Designing a minibinder for a bacterial UBC core domain

We start with an 88-residue minibinder that lays its beta sheet against the helices of a bacterial UBC core domain-containing protein. Every structure and binding effect described here is a computational prediction, not a measurement.

Target: MNRRLQEELRLLRIRFSELEQAPEGEWFIVRWPLRTGWNKDEVRVLVQIPVGYPTSPPDNFYTDLDLRLANGQMPSNTSPNQVIAGQQWLQFSYHLEANTWLPHADVSKGHNLLSFLDGVGQRLNEAN

Starting binder: MKMKKYRVKLQLMRDSSSKPIFSNDEIIVEAKDKEDLMKKIKKEVRKKYNLEGKKVKSDYLMELDDDKKIGAIRFEDYFVGFLIYELN

The two are predicted to dock like this:
Amino acid sequence: MNRRLQEELRLLRIRFSELEQAPEGEWFIVRWPLRTGWNKDEVRVLVQIPVGYPTSPPDNFYTDLDLRLANGQMPSNTSPNQVIAGQQWLQFSYHLEANTWLPHADVSKGHNLLSFLDGVGQRLNEAN
Amino acid sequence: MKMKKYRVKLQLMRDSSSKPIFSNDEIIVEAKDKEDLMKKIKKEVRKKYNLEGKKVKSDYLMELDDDKKIGAIRFEDYFVGFLIYELN
């Protein structure tokens, strides 16, 4: 695990009291509160961290397999049965455009895992 | 400028470790602006963790979407991370 990723995982731990991560930092899991329109009040969110991080941003995100809209329909742009860390997950198709990921050597001055999660949250604020 | 009151949750860890030594510490800080806030956090952290005389290698403070602030102070052998809530 590189020093940048180690530092960002430390920040995630102070931000999210129940952070889980792979031993080598290949993924992390946080608990995320959900708005009205979903079938539950909270979901686990898994993010895979690419080998070239921070040059390469994360791609997609994953939730508990049983996340649904309140009416029981599958959320838009999802694919079930994605196996990560020995468990099945619901994949959300979520891709950053090339010019919207601007990491900086100083973690505080560019995009990072906290800013990626802000985008995930914005997707989840729309129950569709 | 008007002084604001902040609750600051702290974690201390060795630079070589991913597990915190202390993870439930809190301090209260009054500060007039962001620069003053960091200065006072540094002072309280040095006192609390017996780090007086230790050089700060880097530090930063960032705004979060939910009106919290998050930051870190890196010393030679220790990393101090913190999450800040404004109290009204």

Binder Gln11, Ile70 and Leu83 cover target Ile14, while Tyr60 and Met62 reach a target loop carrying Val107 and Ser108. Binder Met13 and Phe79 rest against target Arg10, which also hydrogen-bonds to the backbone around binder Asp15. All mutations are in the binder, and each design is compared with its parent, the leading design at that point.

Problem: Is D15E+S18D a tighter or a looser binder than the starting design?

Solution: Tighter, by prediction, so it becomes the parent. Glu15 keeps its salt bridge to target Arg10 but loses the one to Arg3. Asp18 replaces serine's backbone hydrogen bond to target Arg13 with salt bridges to Arg10 and Arg13. Extra negative charge plausibly suits this basic patch.

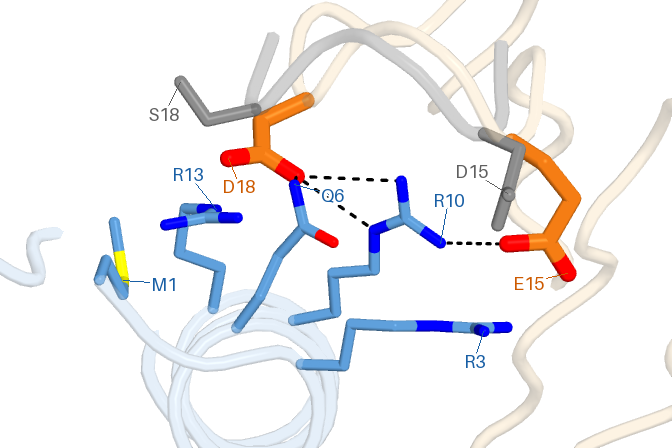
S18D and D15E near target Arg3, Arg10 and Arg13, with old side chains gray, new ones orange and target residues blue. Only one of the repeated predictions is pictured each time, with dashes for its possible hydrogen bonds; the description keeps to bonds found in a majority of the models.

Problem: Would R14E+R74I+L83N be a stronger or a weaker candidate?

Solution: Weaker, the prediction suggests. Glu14 preserves the backbone bond to target Arg10, but Ile74 cannot form arginine's salt bridge to target Glu7. Asn83 puts a polar amide against hydrophobic target Ile14. Either could outweigh the relief of repulsion at position 74.

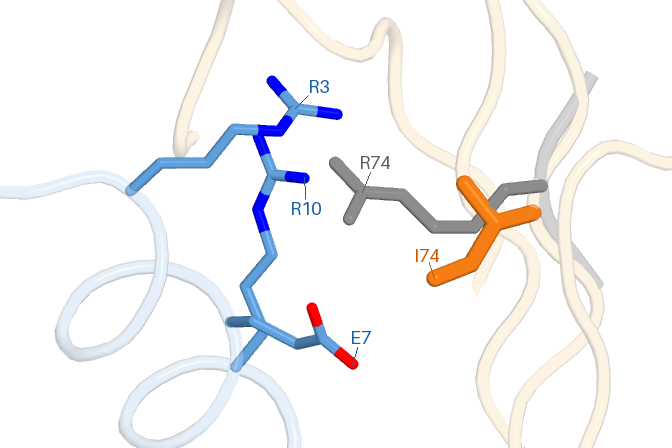
R74I beside target Arg3, Glu7 and Arg10.

Problem: Would M13Q+D65Y+F79E be preferred over the parent?

Solution: No, the parent is predicted to bind better. Gln13 still touches target Arg10, and Tyr65 reaches target Trp32. Glu79 gains a salt bridge to Arg10 but gives up phenylalanine's packing against it and target Glu7, perhaps a poor exchange.

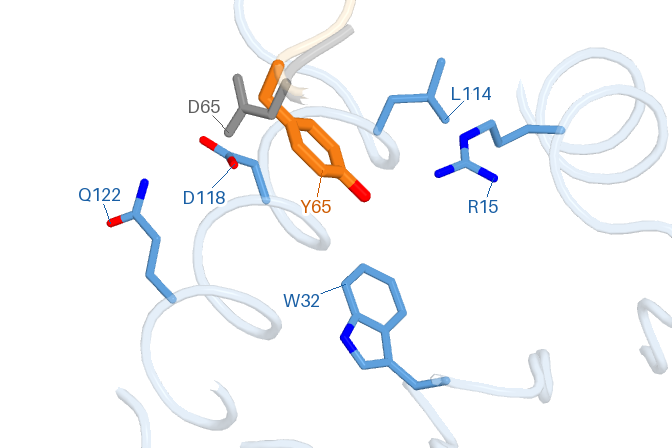
D65Y near target Trp32 and Asp118.

Problem: Is D65R+L83Y a weaker or a stronger partner?

Solution: Weaker, the model indicates. Arg65 removes a like-charge pairing with target Asp118, yet forms no salt bridge there. Tyr83 leans on target Arg15 as leucine did, while binder Asp66 loses its bridge to that arginine. The contacts offer no clear cause.

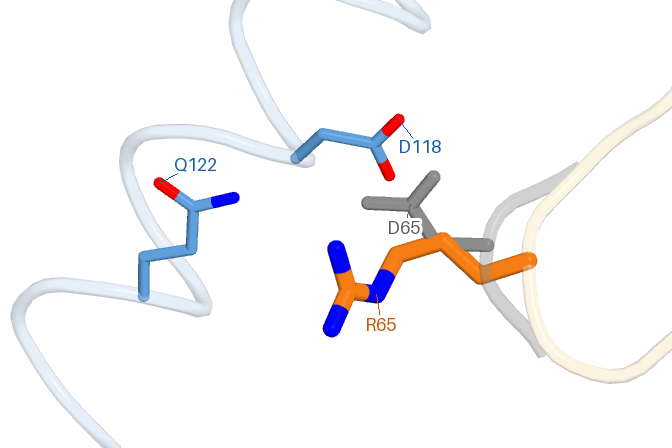
D65R beside target Asp118 and Gln122.

Problem: Would M13F+G81A+I84V hurt how this binder sticks?

Solution: No, it is predicted to help, and it becomes the parent. Phe13 spans target Arg10 and Arg13, where methionine reached only Arg10. Ala81 adds a methyl against target Ile14, which glycine scarcely met, and position 84 stays outside the interface. Binder Asp18 trades its salt bridges for a hydrogen bond to target Gln6, so improved packing may explain the gain.

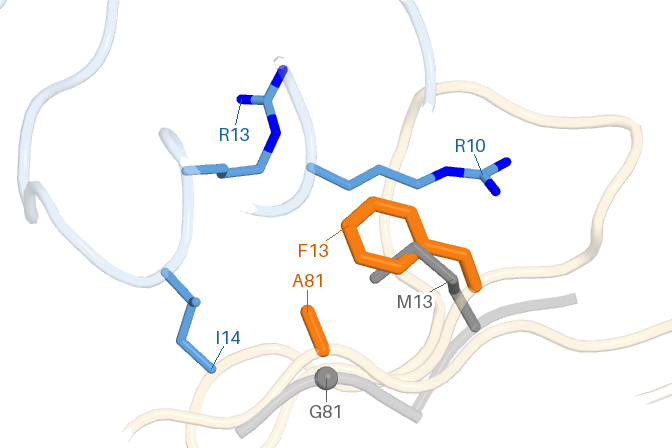
M13F and G81A with target Arg10, Arg13 and Ile14.

Problem: Is Q11D+F79Y worth synthesizing for tighter binding?

Solution: No, predicted binding is far worse, and no reliable complex emerges. In the parent, Gln11 lies against target Ile14, an awkward neighbor for a charged aspartate. Tyr79 also adds a hydroxyl to the ring that rested against target Glu7 and Arg10.

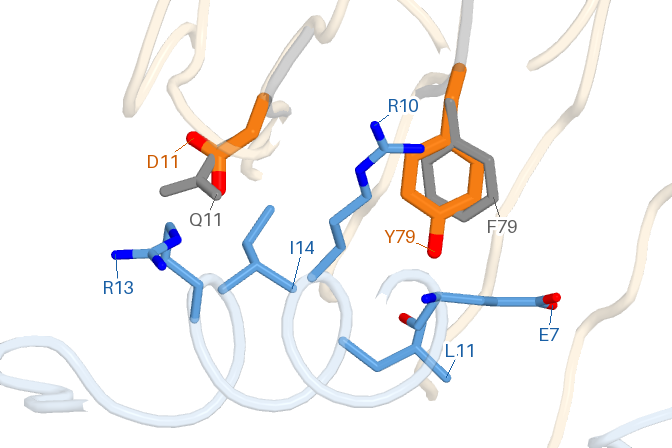
F79Y and Q11D, laid onto the parent's pose, near target Glu7, Arg10 and Ile14.

Problem: Is D18E+D66E tighter or looser than the parent?

Solution: Neither; predicted affinity is about the same, so the parent stays. Both acids grow longer and lose their partners: target Gln6 for position 18 and target Arg15 for position 66. Those loop interactions seem dispensable.

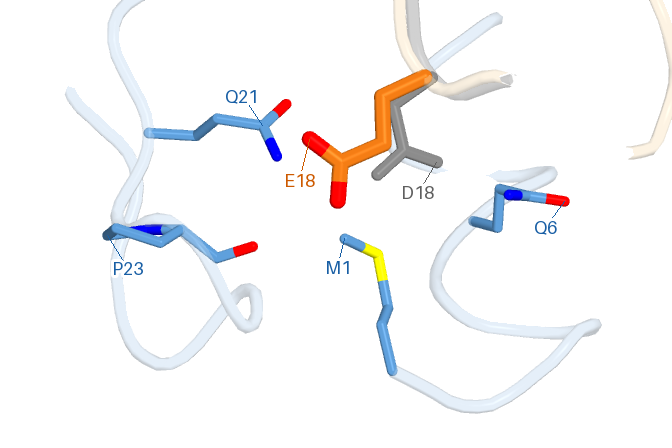
D18E near target Met1, Gln6, Gln21 and Pro23.

Problem: Would I70K+R74A+F82M be a stronger or a weaker candidate?

Solution: Much weaker by prediction, with no dependable placement. Ile70 nestled among target Leu11, Ile14 and Leu114, where lysine's charge would be costly to bury. Ala74 also forfeits the bridge to target Glu7, whereas Phe82 only grazed Ile14.

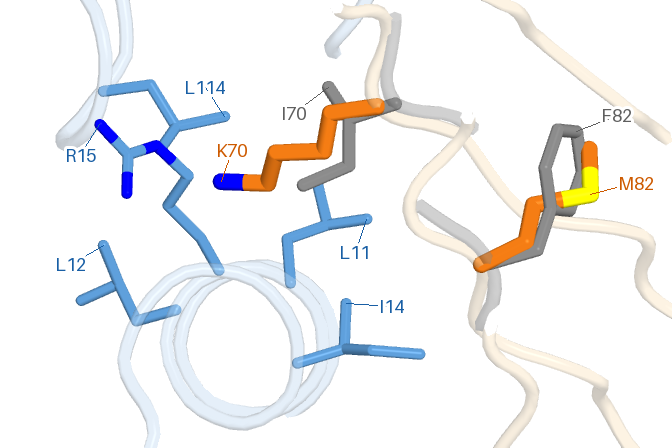
I70K and F82M, laid onto the parent's pose, near target Leu11, Ile14 and Leu114.

Problem: Would F13Y+L61I+A81G be preferred over the parent?

Solution: No; neither is predicted to bind better. Tyr13 keeps a ring against target Arg10 and hydrogen-bonds to Arg13. Gly81 surrenders most of the contact with target Ile14, and position 61 has no lasting partner. These effects may be small or may cancel.

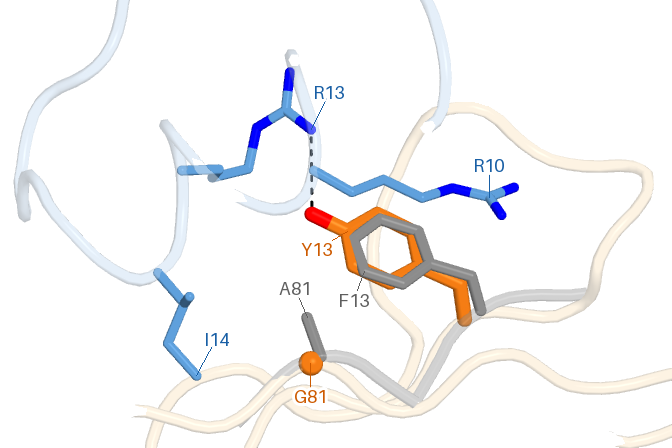
F13Y and A81G with target Arg10, Arg13 and Ile14.

Problem: Is F79Y+F82M a weaker or a stronger partner?

Solution: Weaker, it appears from the model. Tyr79 retains the ring's packing and adds a hydrogen bond to target Glu7, while Met82, like phenylalanine, only brushes target Ile14. The contacts do not explain the loss.

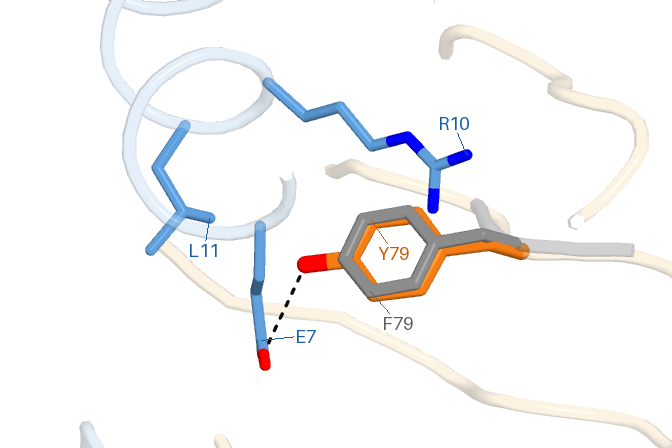
F79Y beside target Glu7, Arg10 and Leu11.

Problem: Would M62A+F79Q hurt binding?

Solution: Yes, it is predicted to hurt badly, leaving no trustworthy pose. Alanine is probably too short to replace Met62 against target Val107 and Ser108, and glutamine removes the ring from target Glu7 and Arg10. Both changes sacrifice nonpolar surface.

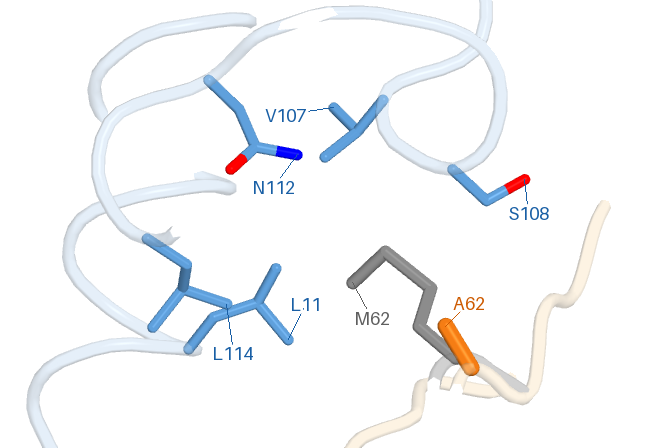
M62A, laid onto the parent's pose, near target Val107 and Ser108.

Problem: Is L10M+F13N+F79M worth making for tighter binding?

Solution: No, it is expected to bind far worse. The binder shifts, Met10 and Asn13 find no stable partners, and Met79 ends up at target Arg15. Removing both rings from target Arg10 may have cost the binder its anchor.

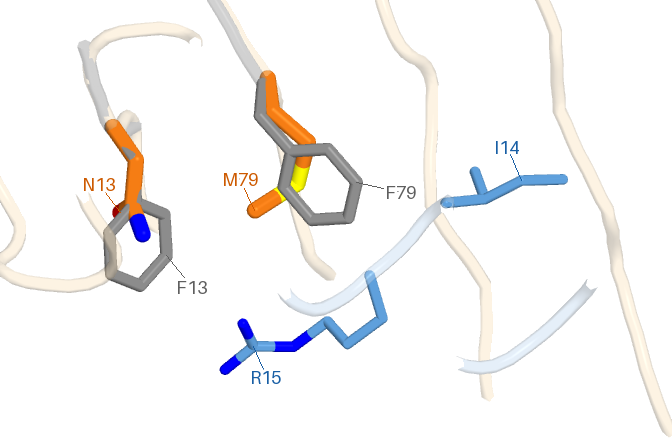
F79M and F13N near target Ile14 and Arg15, with the old binder laid onto the new pose.

Problem: Is L10I+E15K+D18R tighter or looser?

Solution: Far looser by prediction, with no credible docking. Leu10 hardly met the target, but Glu15 paired with target Arg10 and Asp18 with target Gln6. Making both positive beside the target's arginines probably creates repulsion.

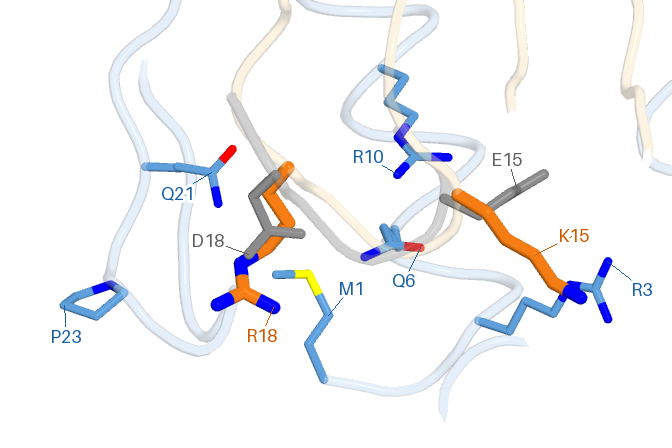
D18R and E15K, laid onto the parent's pose, near target Arg3, Gln6 and Arg10.

Problem: Would D65L+A72E+A81M be a stronger or a weaker candidate?

Solution: Much weaker, the model suggests. Leu65 gains contact with target Gly121, but Glu72 sets an acid beside target Glu7. Bulkier Met81 meets target Arg10 and Leu11 instead of Ile14, and binder Arg14 and Glu15 lose their backbone bonds to Arg10. Repulsion and crowding could both contribute.

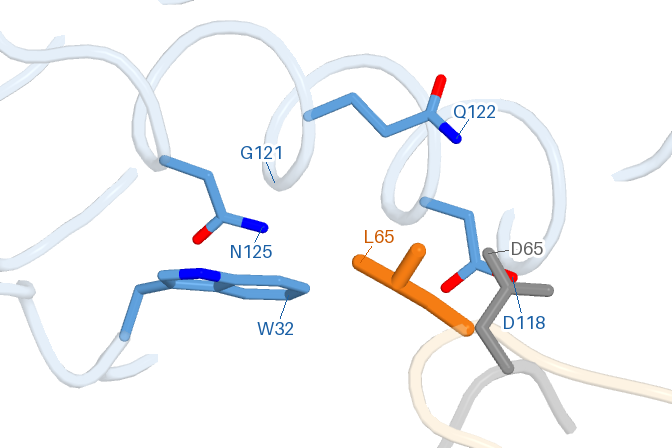
D65L near target Asp118 and Gly121.

Problem: Would Y60W+D66A be preferred over the parent?

Solution: No, the prediction favors the parent. Trp60 keeps the hydrogen bond to target Glu7 but loses tyrosine's packing against it, and Ala66 drops the bridge to target Arg15. That bridge seemed dispensable in D18E+D66E, so the larger ring is the likelier cause.

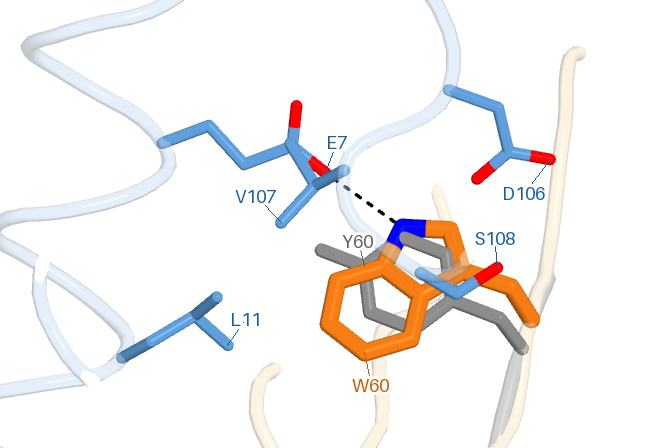
Y60W among target Glu7, Leu11, Val107 and Ser108.

Problem: Is F13L+L83E a weaker or a stronger partner?

Solution: Far weaker in the model, and it sits differently. Leu13 lacks the ring's contacts with target Arg10 and Arg13. Glu83 leaves target Ile14 and Arg15 and lands near the like-charged Asp118. Charge may be unwelcome where leucine sat.

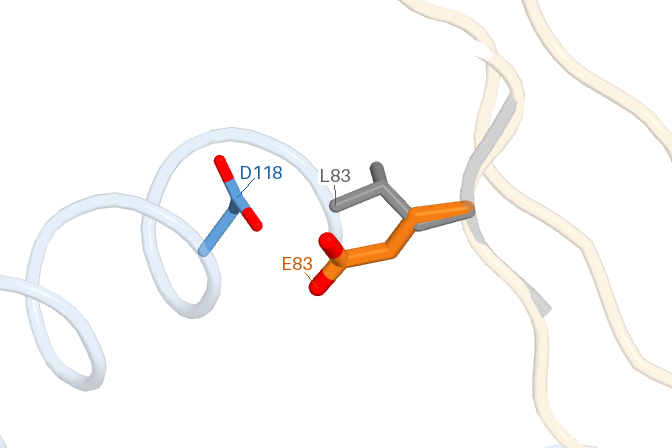
L83E near target Asp118, with the old binder laid onto the new pose.

Problem: Would F13Y+M62Y hurt binding?

Solution: No, the predicted effect is negligible, and the parent stays. Tyr13 again hydrogen-bonds to target Arg13. Tyr62 keeps contact with target Ser108 and exchanges Val107 for a hydrogen bond to Asn112, apparently an even trade.

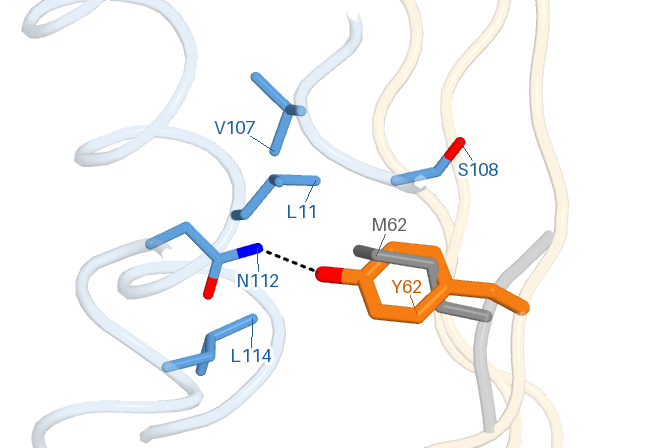
M62Y near target Val107, Ser108 and Asn112.

The best design overall is therefore M13F+D15E+S18D+G81A+I84V, with a confidently modelled interface and far better predicted binding than the start.

Final binder: MKMKKYRVKLQLFRESSDKPIFSNDEIIVEAKDKEDLMKKIKKEVRKKYNLEGKKVKSDYLMELDDDKKIGAIRFEDYFVAFLVYELN

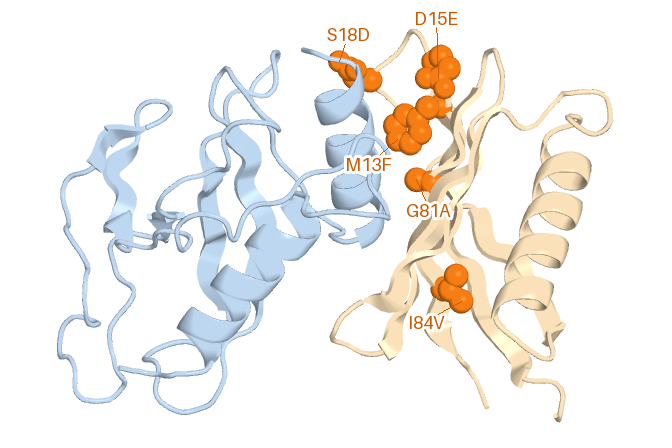
The final complex, target pale blue and binder pale orange, with side chains changed from the start as orange spheres.

So what does this target want? Since mutations always came in groups, each preference is an inference. Around target Arg10 and Arg13, the predictions favor phenylalanine or tyrosine at binder position 13, phenylalanine at 79, acids at 15 and 18, and intact backbone hydrogen bonds from the binder loop. Over target Leu11, Ile14 and Leu114, they favor uncharged cover from binder Gln11, Ile70 and Leu83, with something small at 81. Along target Glu7 and the Ser108 loop, they favor binder Tyr60, Arg74 and a sizable residue at 62, methionine or tyrosine.

They disfavor charge on the hydrophobic patch, positive residues at binder positions 15 and 18, an acid at 72, and replacing Phe79. An added hydrogen bond or salt bridge does not by itself promise better predicted binding.